# Fitting an antibody Fv to an acidic surface of translation initiation factor IF-2

A surface crowded with carboxylates is difficult to bind, because each one that becomes buried must trade water for a suitable partner. The site considered here, on a sequence from Aurantimonadaceae translation initiation factor IF-2, spreads such groups across two helices and their connecting loop.

Target sequence: MAKGIDSAIDSVSERVEGICEFLHELDSGKPVDEQALKTAVHDCANVSQSMKSLKRVAERLESQRKPSK

Starting Fv: VH: QVQLQQSGPELVRPGVSVKISCKGSGYTYDELVMHWVKQSHAKSLEWIGVFWSQNGQANYNQKFKGRATMTVDKSSSTAYMELARLTSEDSAIYYCARRDPKSPSFSGMEYWGQGTSVTVSS VL: DIVLTQSPASLAVSLGQRATISCRASESVKKGIVNFLNWFQQKPGQPPKLLISAAKRLKSGVPARFIGSGSGTDFSLNIHPVEEDDTAMYFCQQHIKEPFTFGGGTKLEIK

In silico complex, binder last:
């Protein structure tokens, strides 16, 4: 369980880094690579969906937590 | 599978030019971003420049600007790098390298040609 | 130009031990959350092979025993456990700004 959540968080982080790399290359004045643009757009949507899924998992785990003393 | 095949070894005298080819397969050519890299006998690596086939833009390392010319023939899926006015200091292995089409970074160097040895001898 | 200084220039490491290679940049190679720092492996007679991008991102097919770390100006590549197949030159490379530059290389020998 914890390994699966950590892996999912790492995957989201890598996608965000990819989007930031793309934006940096645009900001530096490089020509737009259409394939990289499409990838970045898909990655934004994937990050949004992944964050919603992680939120549901976190809410489920929190609701299962019992108060400690 | 992305594969890059470079032209064979060159033995030339000082003062001439050499034109190295890099033929690609396993990718759509019209969105090629191709880098060229020099590796001297001291094993050091120097970036020569990058060519964007999409709009024909080329950015050169200042050390090579005016001597290096990068071009692409889209019909043959072949990139070229021509280096003019060769001296013995240009004796090196020259690589083409390109990004992975699935990578978000379009300045990456994930796939490399086998290298082209250039020897400048008087 | 951004200068990348690698250390050591060479090292010999016993099979199964840890190899650590350092790369220091003359100015930051980080923009936002991304470190524009790659690690390449080059075996004799072969072109460089990309191992790690963005300082820590392991490329497909590269064993998990290769670990990149660091941020900004100070980076390292750790190899543990070292195997015979790891005999190679290792280079760091920055691509935050042109001209893209490489470290001077580190030669790793096993045994």

Every structure and binding outcome below is a computational prediction, not a measurement. Binder residues carry the prefix H: (heavy chain) or L: (light chain), target residues have no prefix, and numbering is sequential along each chain. Each variant is built on and compared with the baseline, the best design so far, which changes only where stated.

## CDR-L1 and the interface periphery

The predicted effect of L:Val34→Gly + L:Glu98→Leu is a reduction in binding. In the baseline, L:Val34 rests against Glu17, Cys20 and Glu21, while L:Glu98 only grazes Lys30. The variant cannot be placed reliably on the target. Glycine may remove packing and loosen CDR-L1, but the two mutations are not separated.

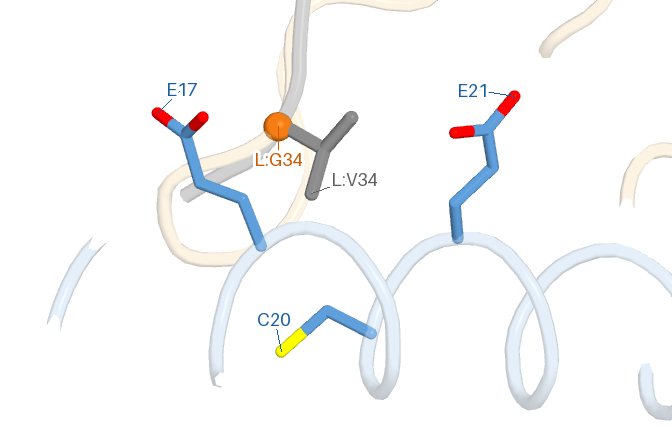
L:Val34→Gly beside Glu17, Cys20 and Glu21, with the old side chain in gray, the new residue in orange and target residues in blue. Only one of the repeated predictions is pictured each time, with dashes for its possible hydrogen bonds; the description keeps to bonds found in a majority of the models.

Incorporating H:Glu31→Asp + H:Ser105→Gly is expected to leave affinity about the same. H:Asp31 gains packing against Gln35 but keeps a negative charge near Asp33 and Glu34. H:Gly105 gives up the serine's contact with Glu21 and hydrogen bond to Glu25, and H:Ser107 also loses its bonds to Glu25. A new salt bridge between L:Glu98 and Lys30 may partly compensate.

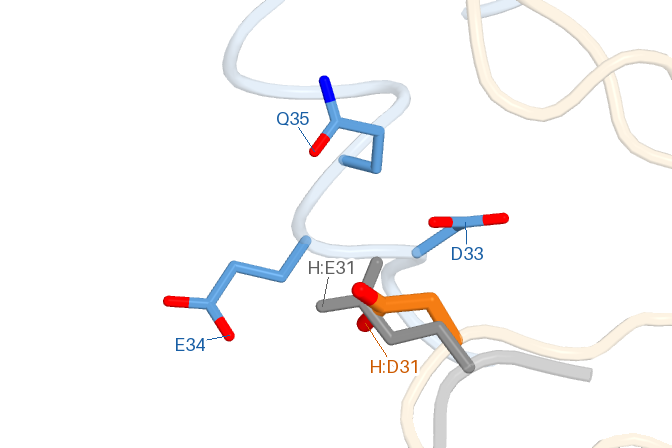
H:Glu31→Asp beside Asp33, Glu34 and Gln35.

The sequence containing L:Phe36→Ile is predicted to bind more loosely. The phenyl ring lies against Glu21 and His24, and a smaller, branched side chain probably cannot reproduce that flat contact. The variant's own geometry is uncertain.

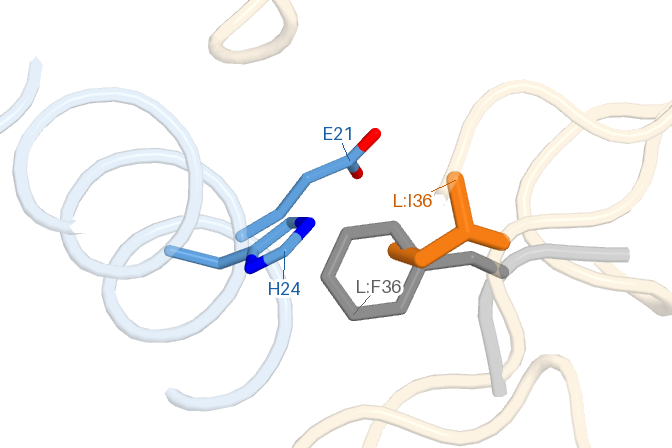
L:Phe36→Ile with Glu21 and His24.

## CDR-H2 and the target loop

With H:Gln57→Tyr, modelled binding is tighter, and this variant becomes the baseline. Glutamine contacts Pro31 alone, whereas tyrosine covers both Lys30 and Pro31, plausibly because an aromatic face suits the proline ring and lysine methylenes. Elsewhere, H:Trp52 reaches Asp33, L:Lys31 hydrogen-bonds to His24 and L:Glu98 pairs with Lys30. In exchange, H:Gln54 releases the Val32 backbone, and H:Phe106 leaves Phe22 and Asp33.

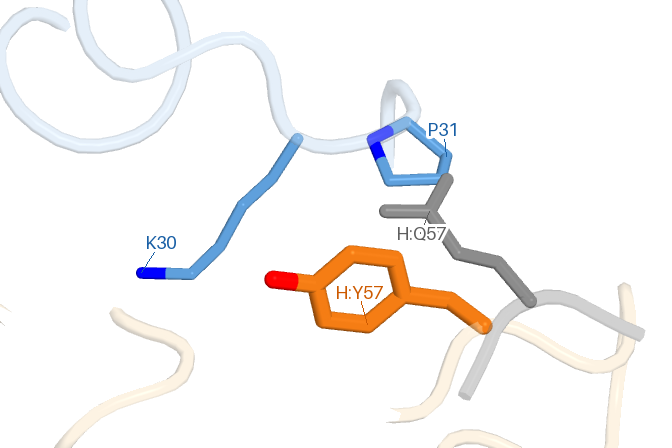
H:Gln57→Tyr with Lys30 and Pro31.

Judged against this baseline, the computed effect of H:Tyr57→Thr is a reduction in binding. No dependable arrangement of the complex emerges, but threonine is presumably too short to span Lys30 and Pro31.

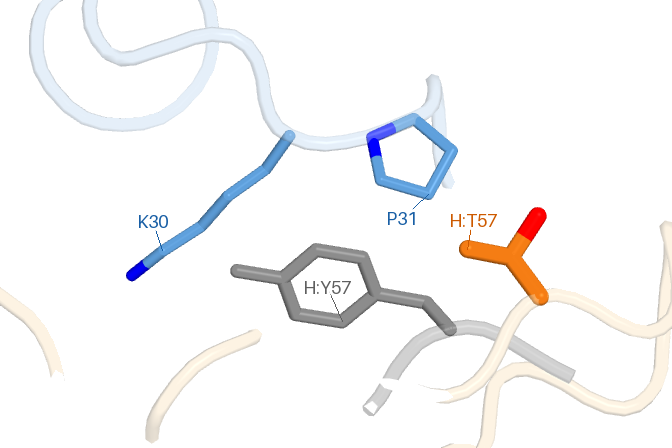
H:Tyr57→Thr with Lys30 and Pro31.

Incorporating H:Tyr57→Asp is predicted to reduce affinity sharply, and the binding mode is unresolved. Like threonine, aspartate removes the ring from Lys30 and Pro31. It also brings negative charge toward an acidic target, which may explain the larger penalty.

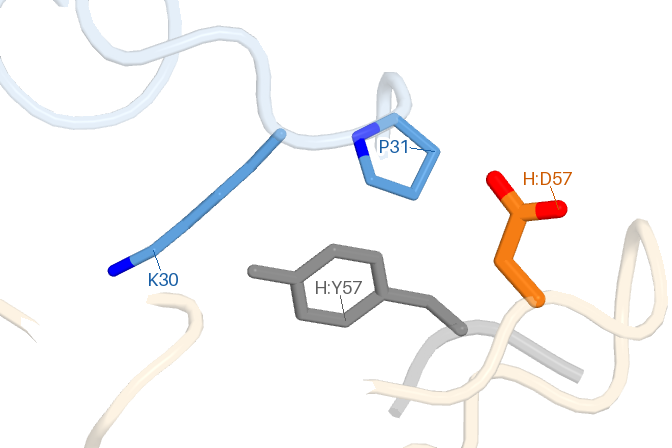
H:Tyr57→Asp with Lys30 and Pro31.

## Charged residues of CDR-H1 and CDR-H3

The sequence containing H:Asp30→Gly binds with essentially unchanged tightness in the prediction. Neither residue makes a persistent contact with the target, consistent with a position that contributes little.

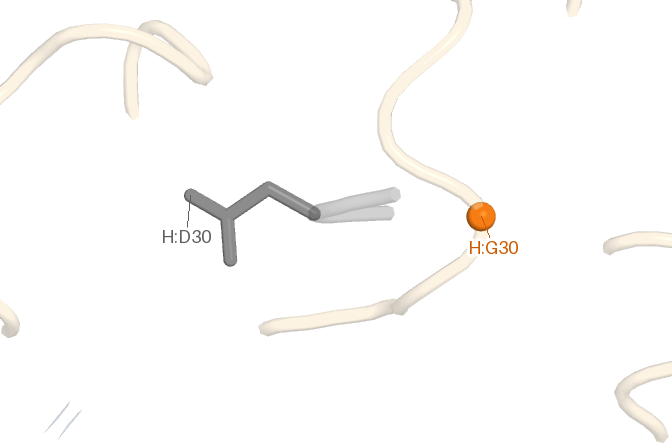
H:Asp30→Gly, with the earlier binder superposed on the new pose and no target residue near enough to draw.

With H:Arg99→Tyr, binding is expected to be far looser. The arginine forms a salt bridge with Asp33 in the target loop, which a neutral ring cannot replace. Loss of this pair is the likely cause, although the variant's contacts cannot be assigned.

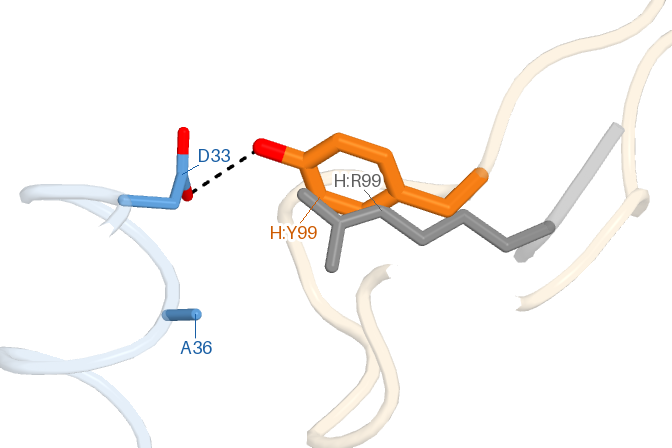
H:Arg99→Tyr with Asp33 and Ala36.

## The light chain along the first helix

The modelled effect of L:Phe36→His is a reduction in binding. Histidine still lies against Glu21 and His24, and H:Phe106 regains Phe22, so the contacts do not explain the result. The smaller, more polar ring may be costlier to bury.

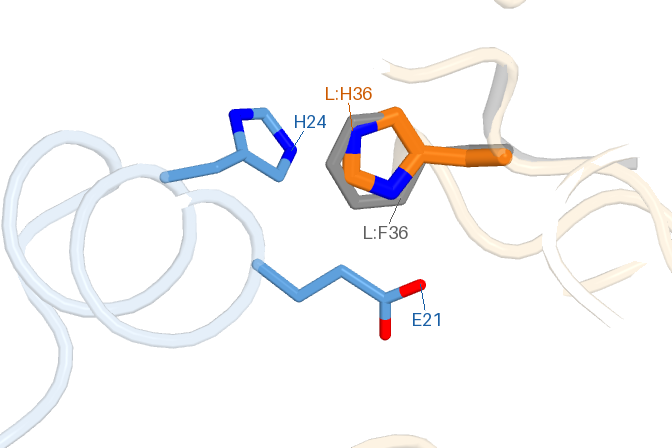
L:Phe36→His with Glu21 and His24.

Incorporating H:Ser107→Asn + L:Phe36→Thr is predicted to lower affinity, and gives no trustworthy complex. H:Ser107 has no stable target contact in this baseline, whereas L:Phe36 covers Glu21 and His24. The loss agrees with the other replacements of the phenylalanine, though the asparagine may contribute.

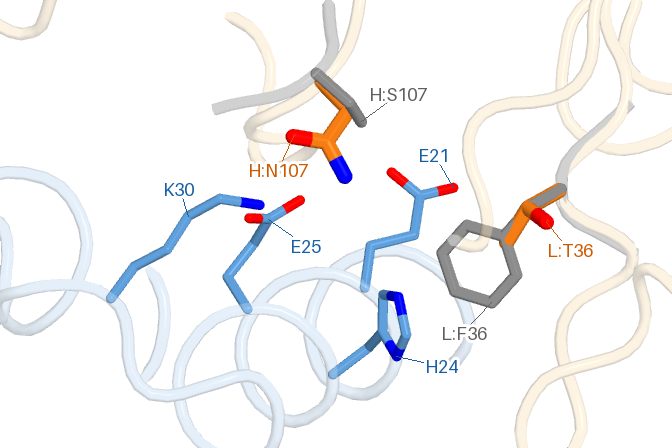
H:Ser107→Asn + L:Phe36→Thr superposed on the earlier design's pose, with Glu21, His24, Glu25 and Lys30.

The sequence containing L:Arg57→Pro is computed to bind more loosely. This CDR-L2 arginine leans on Glu14 and forms a salt bridge with Glu17. Proline removes the charge and restricts the backbone. Either could matter, and the variant's placement is too uncertain to distinguish them.

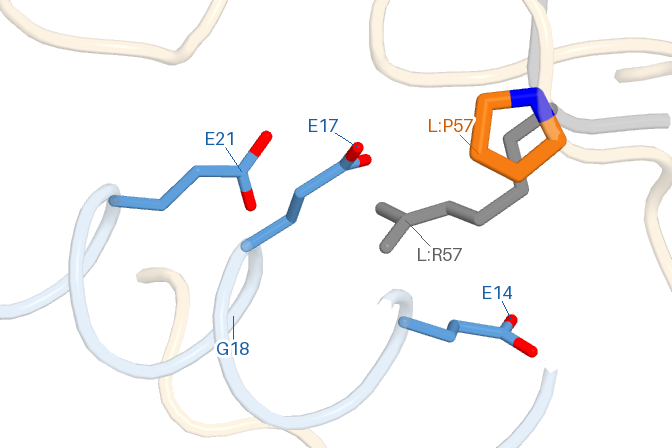
L:Arg57→Pro with Glu14, Glu17, Gly18 and Glu21.

For L:His95→Tyr, the prediction is tighter binding, and the mutation joins the baseline. The CDR-L3 histidine only brushes His24, whereas tyrosine hydrogen-bonds to Glu21. Its greater reach appears to bring a donor within range of that carboxylate. L:Ile33 also gains packing against Glu17.

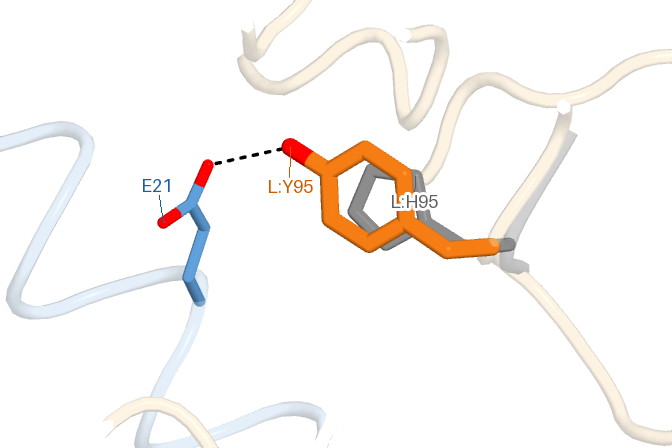
L:His95→Tyr with Glu21.

The expected effect of L:Arg57→Glu is a large reduction in binding. In the updated baseline, the arginine bridges both Glu17 and Glu21 while contacting Glu14. The variant has no well-defined pose, but turning attraction into repulsion would account for a heavier penalty than that of proline.

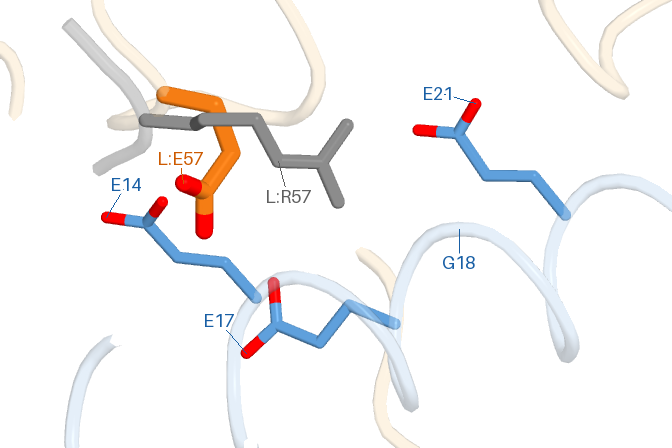
L:Arg57→Glu with Glu14, Glu17, Gly18 and Glu21.

## The heavy chain around Glu25 and the loop

Incorporating H:Pro101→Glu + H:Phe106→Thr is predicted to boost affinity, and both mutations are carried forward. H:Pro101 has no lasting target contact, while H:Glu101 makes a backbone hydrogen bond to Gln35. H:Phe106 rests on Glu25 and Lys30, whereas H:Thr106 bonds to Glu25 through both backbone and hydroxyl and sits against Glu25 and Asp33. A small donor may suit this acidic spot better than a phenyl ring, but neither mutation is tested alone.

CDR-H2 also adjusts. H:Gln54 bonds to the backbone of Val32 and Glu34, and H:Trp52 trades Val32 for Lys30, while H:Asn55 leaves Pro31 and H:Tyr57 leaves Lys30.

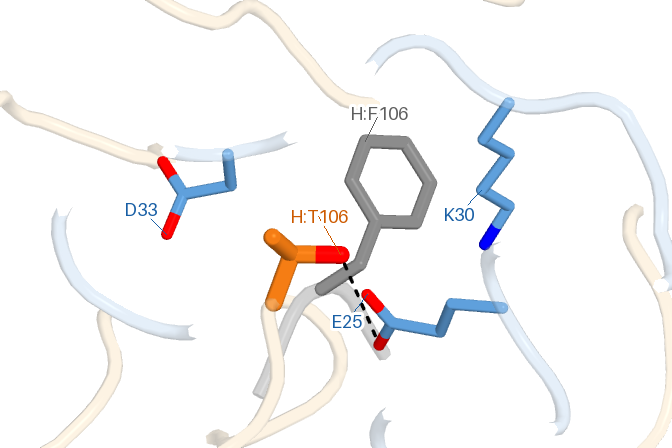
H:Phe106→Thr with Glu25, Lys30 and Asp33.

The sequence containing H:Ser107→Lys binds more loosely in the model. The serine's backbone hydrogen bond to Glu25 disappears, and lysine merely skims Glu21, His24 and Glu25 without forming a salt bridge. H:Pro104 and H:Ser105 gain contacts with Glu21, but the bonds from H:Gln54 to Glu34 and from L:Lys31 to His24 are lost. The long side chain seems to fit poorly despite its complementary charge.

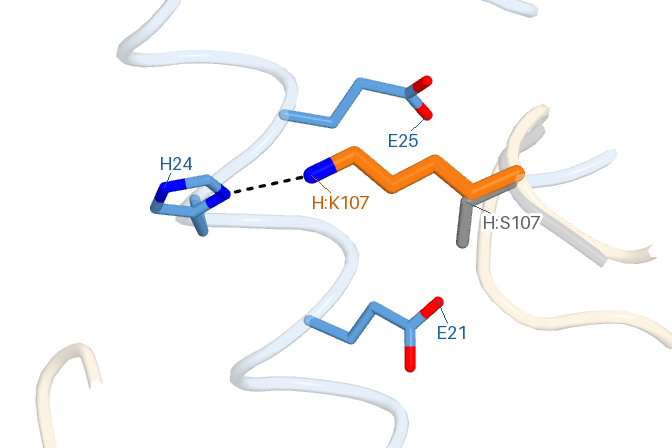
H:Ser107→Lys with Glu21, His24 and Glu25.

With H:Tyr57→Trp, predicted binding is much like that of the baseline, which keeps its tyrosine. The indole retains Pro31 and adds Lys30, while L:Glu98 loses its packing against that lysine. Either aromatic residue appears adequate.

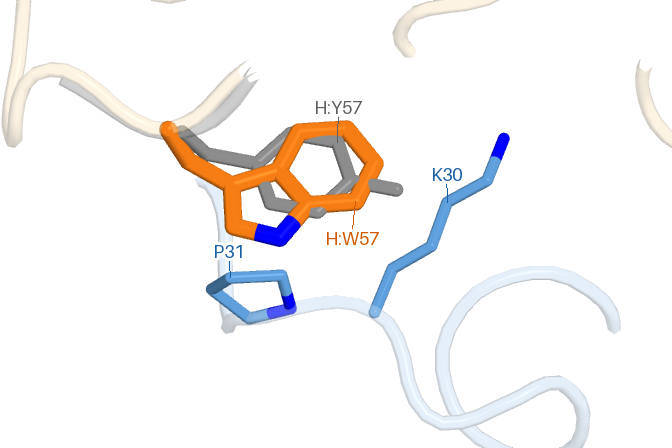
H:Tyr57→Trp with Lys30 and Pro31.

The computed effect of H:Thr106→Lys is a reduction in binding. Lysine gains a salt bridge with Asp33 but forfeits the threonine's hydrogen bonds to Glu25. H:Tyr57 recovers Lys30, yet H:Gln54 loses its hold on Val32 and Glu34. The new ion pair apparently does not repay these losses.

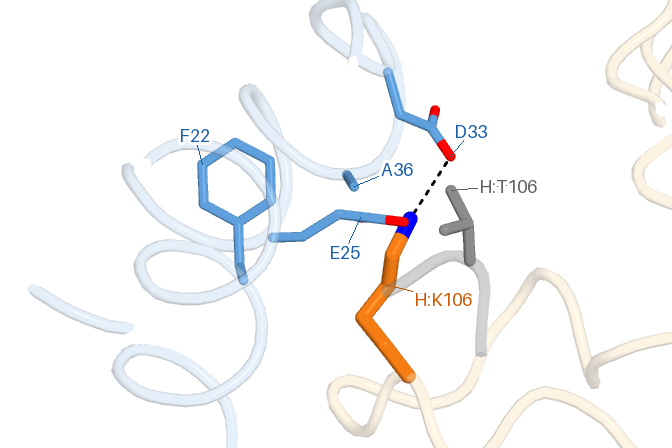
H:Thr106→Lys with Phe22, Glu25, Asp33 and Ala36, the earlier binder superposed on the new pose.

## The assembled interface

The best design overall carries H:Gln57→Tyr + H:Pro101→Glu + H:Phe106→Thr + L:His95→Tyr. It is predicted to bind far better than the starting Fv, with moderate confidence in the modelled interface.

Final Fv: VH: QVQLQQSGPELVRPGVSVKISCKGSGYTYDELVMHWVKQSHAKSLEWIGVFWSQNGYANYNQKFKGRATMTVDKSSSTAYMELARLTSEDSAIYYCARRDEKSPSTSGMEYWGQGTSVTVSS VL: DIVLTQSPASLAVSLGQRATISCRASESVKKGIVNFLNWFQQKPGQPPKLLISAAKRLKSGVPARFIGSGSGTDFSLNIHPVEEDDTAMYFCQQYIKEPFTFGGGTKLEIK

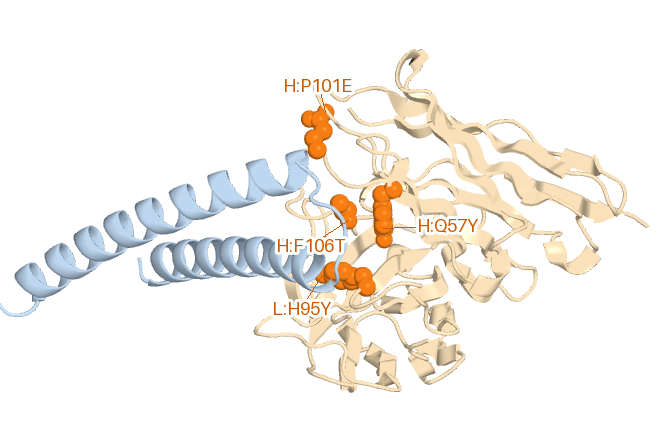
The whole final complex, with the target in pale blue, the binder in pale orange and side chains that differ from the start as orange spheres.

The predictions favor arginines that pair directly with carboxylates: H:Arg99 with Asp33, and L:Arg57 with Glu17 and Glu21. They also favor neutral hydrogen-bond donors, namely L:Tyr95 at Glu21 and the small H:Thr106 and H:Ser107 at Glu25, although the threonine's advantage over phenylalanine is seen only alongside H:Glu101. Aromatic packing is preferred at two positions, with L:Phe36 against Glu21 and His24, and tyrosine or tryptophan at H:57 against Pro31.

The changes to avoid, on the same evidence, are removing either arginine, placing an acid at H:57 or L:57, shortening H:Tyr57, and making L:Phe36 smaller or more polar. Positive charge alone is not enough, since lysine at H:106 or H:107 displaces hydrogen bonds to Glu25 and lowers predicted affinity even on this acidic surface.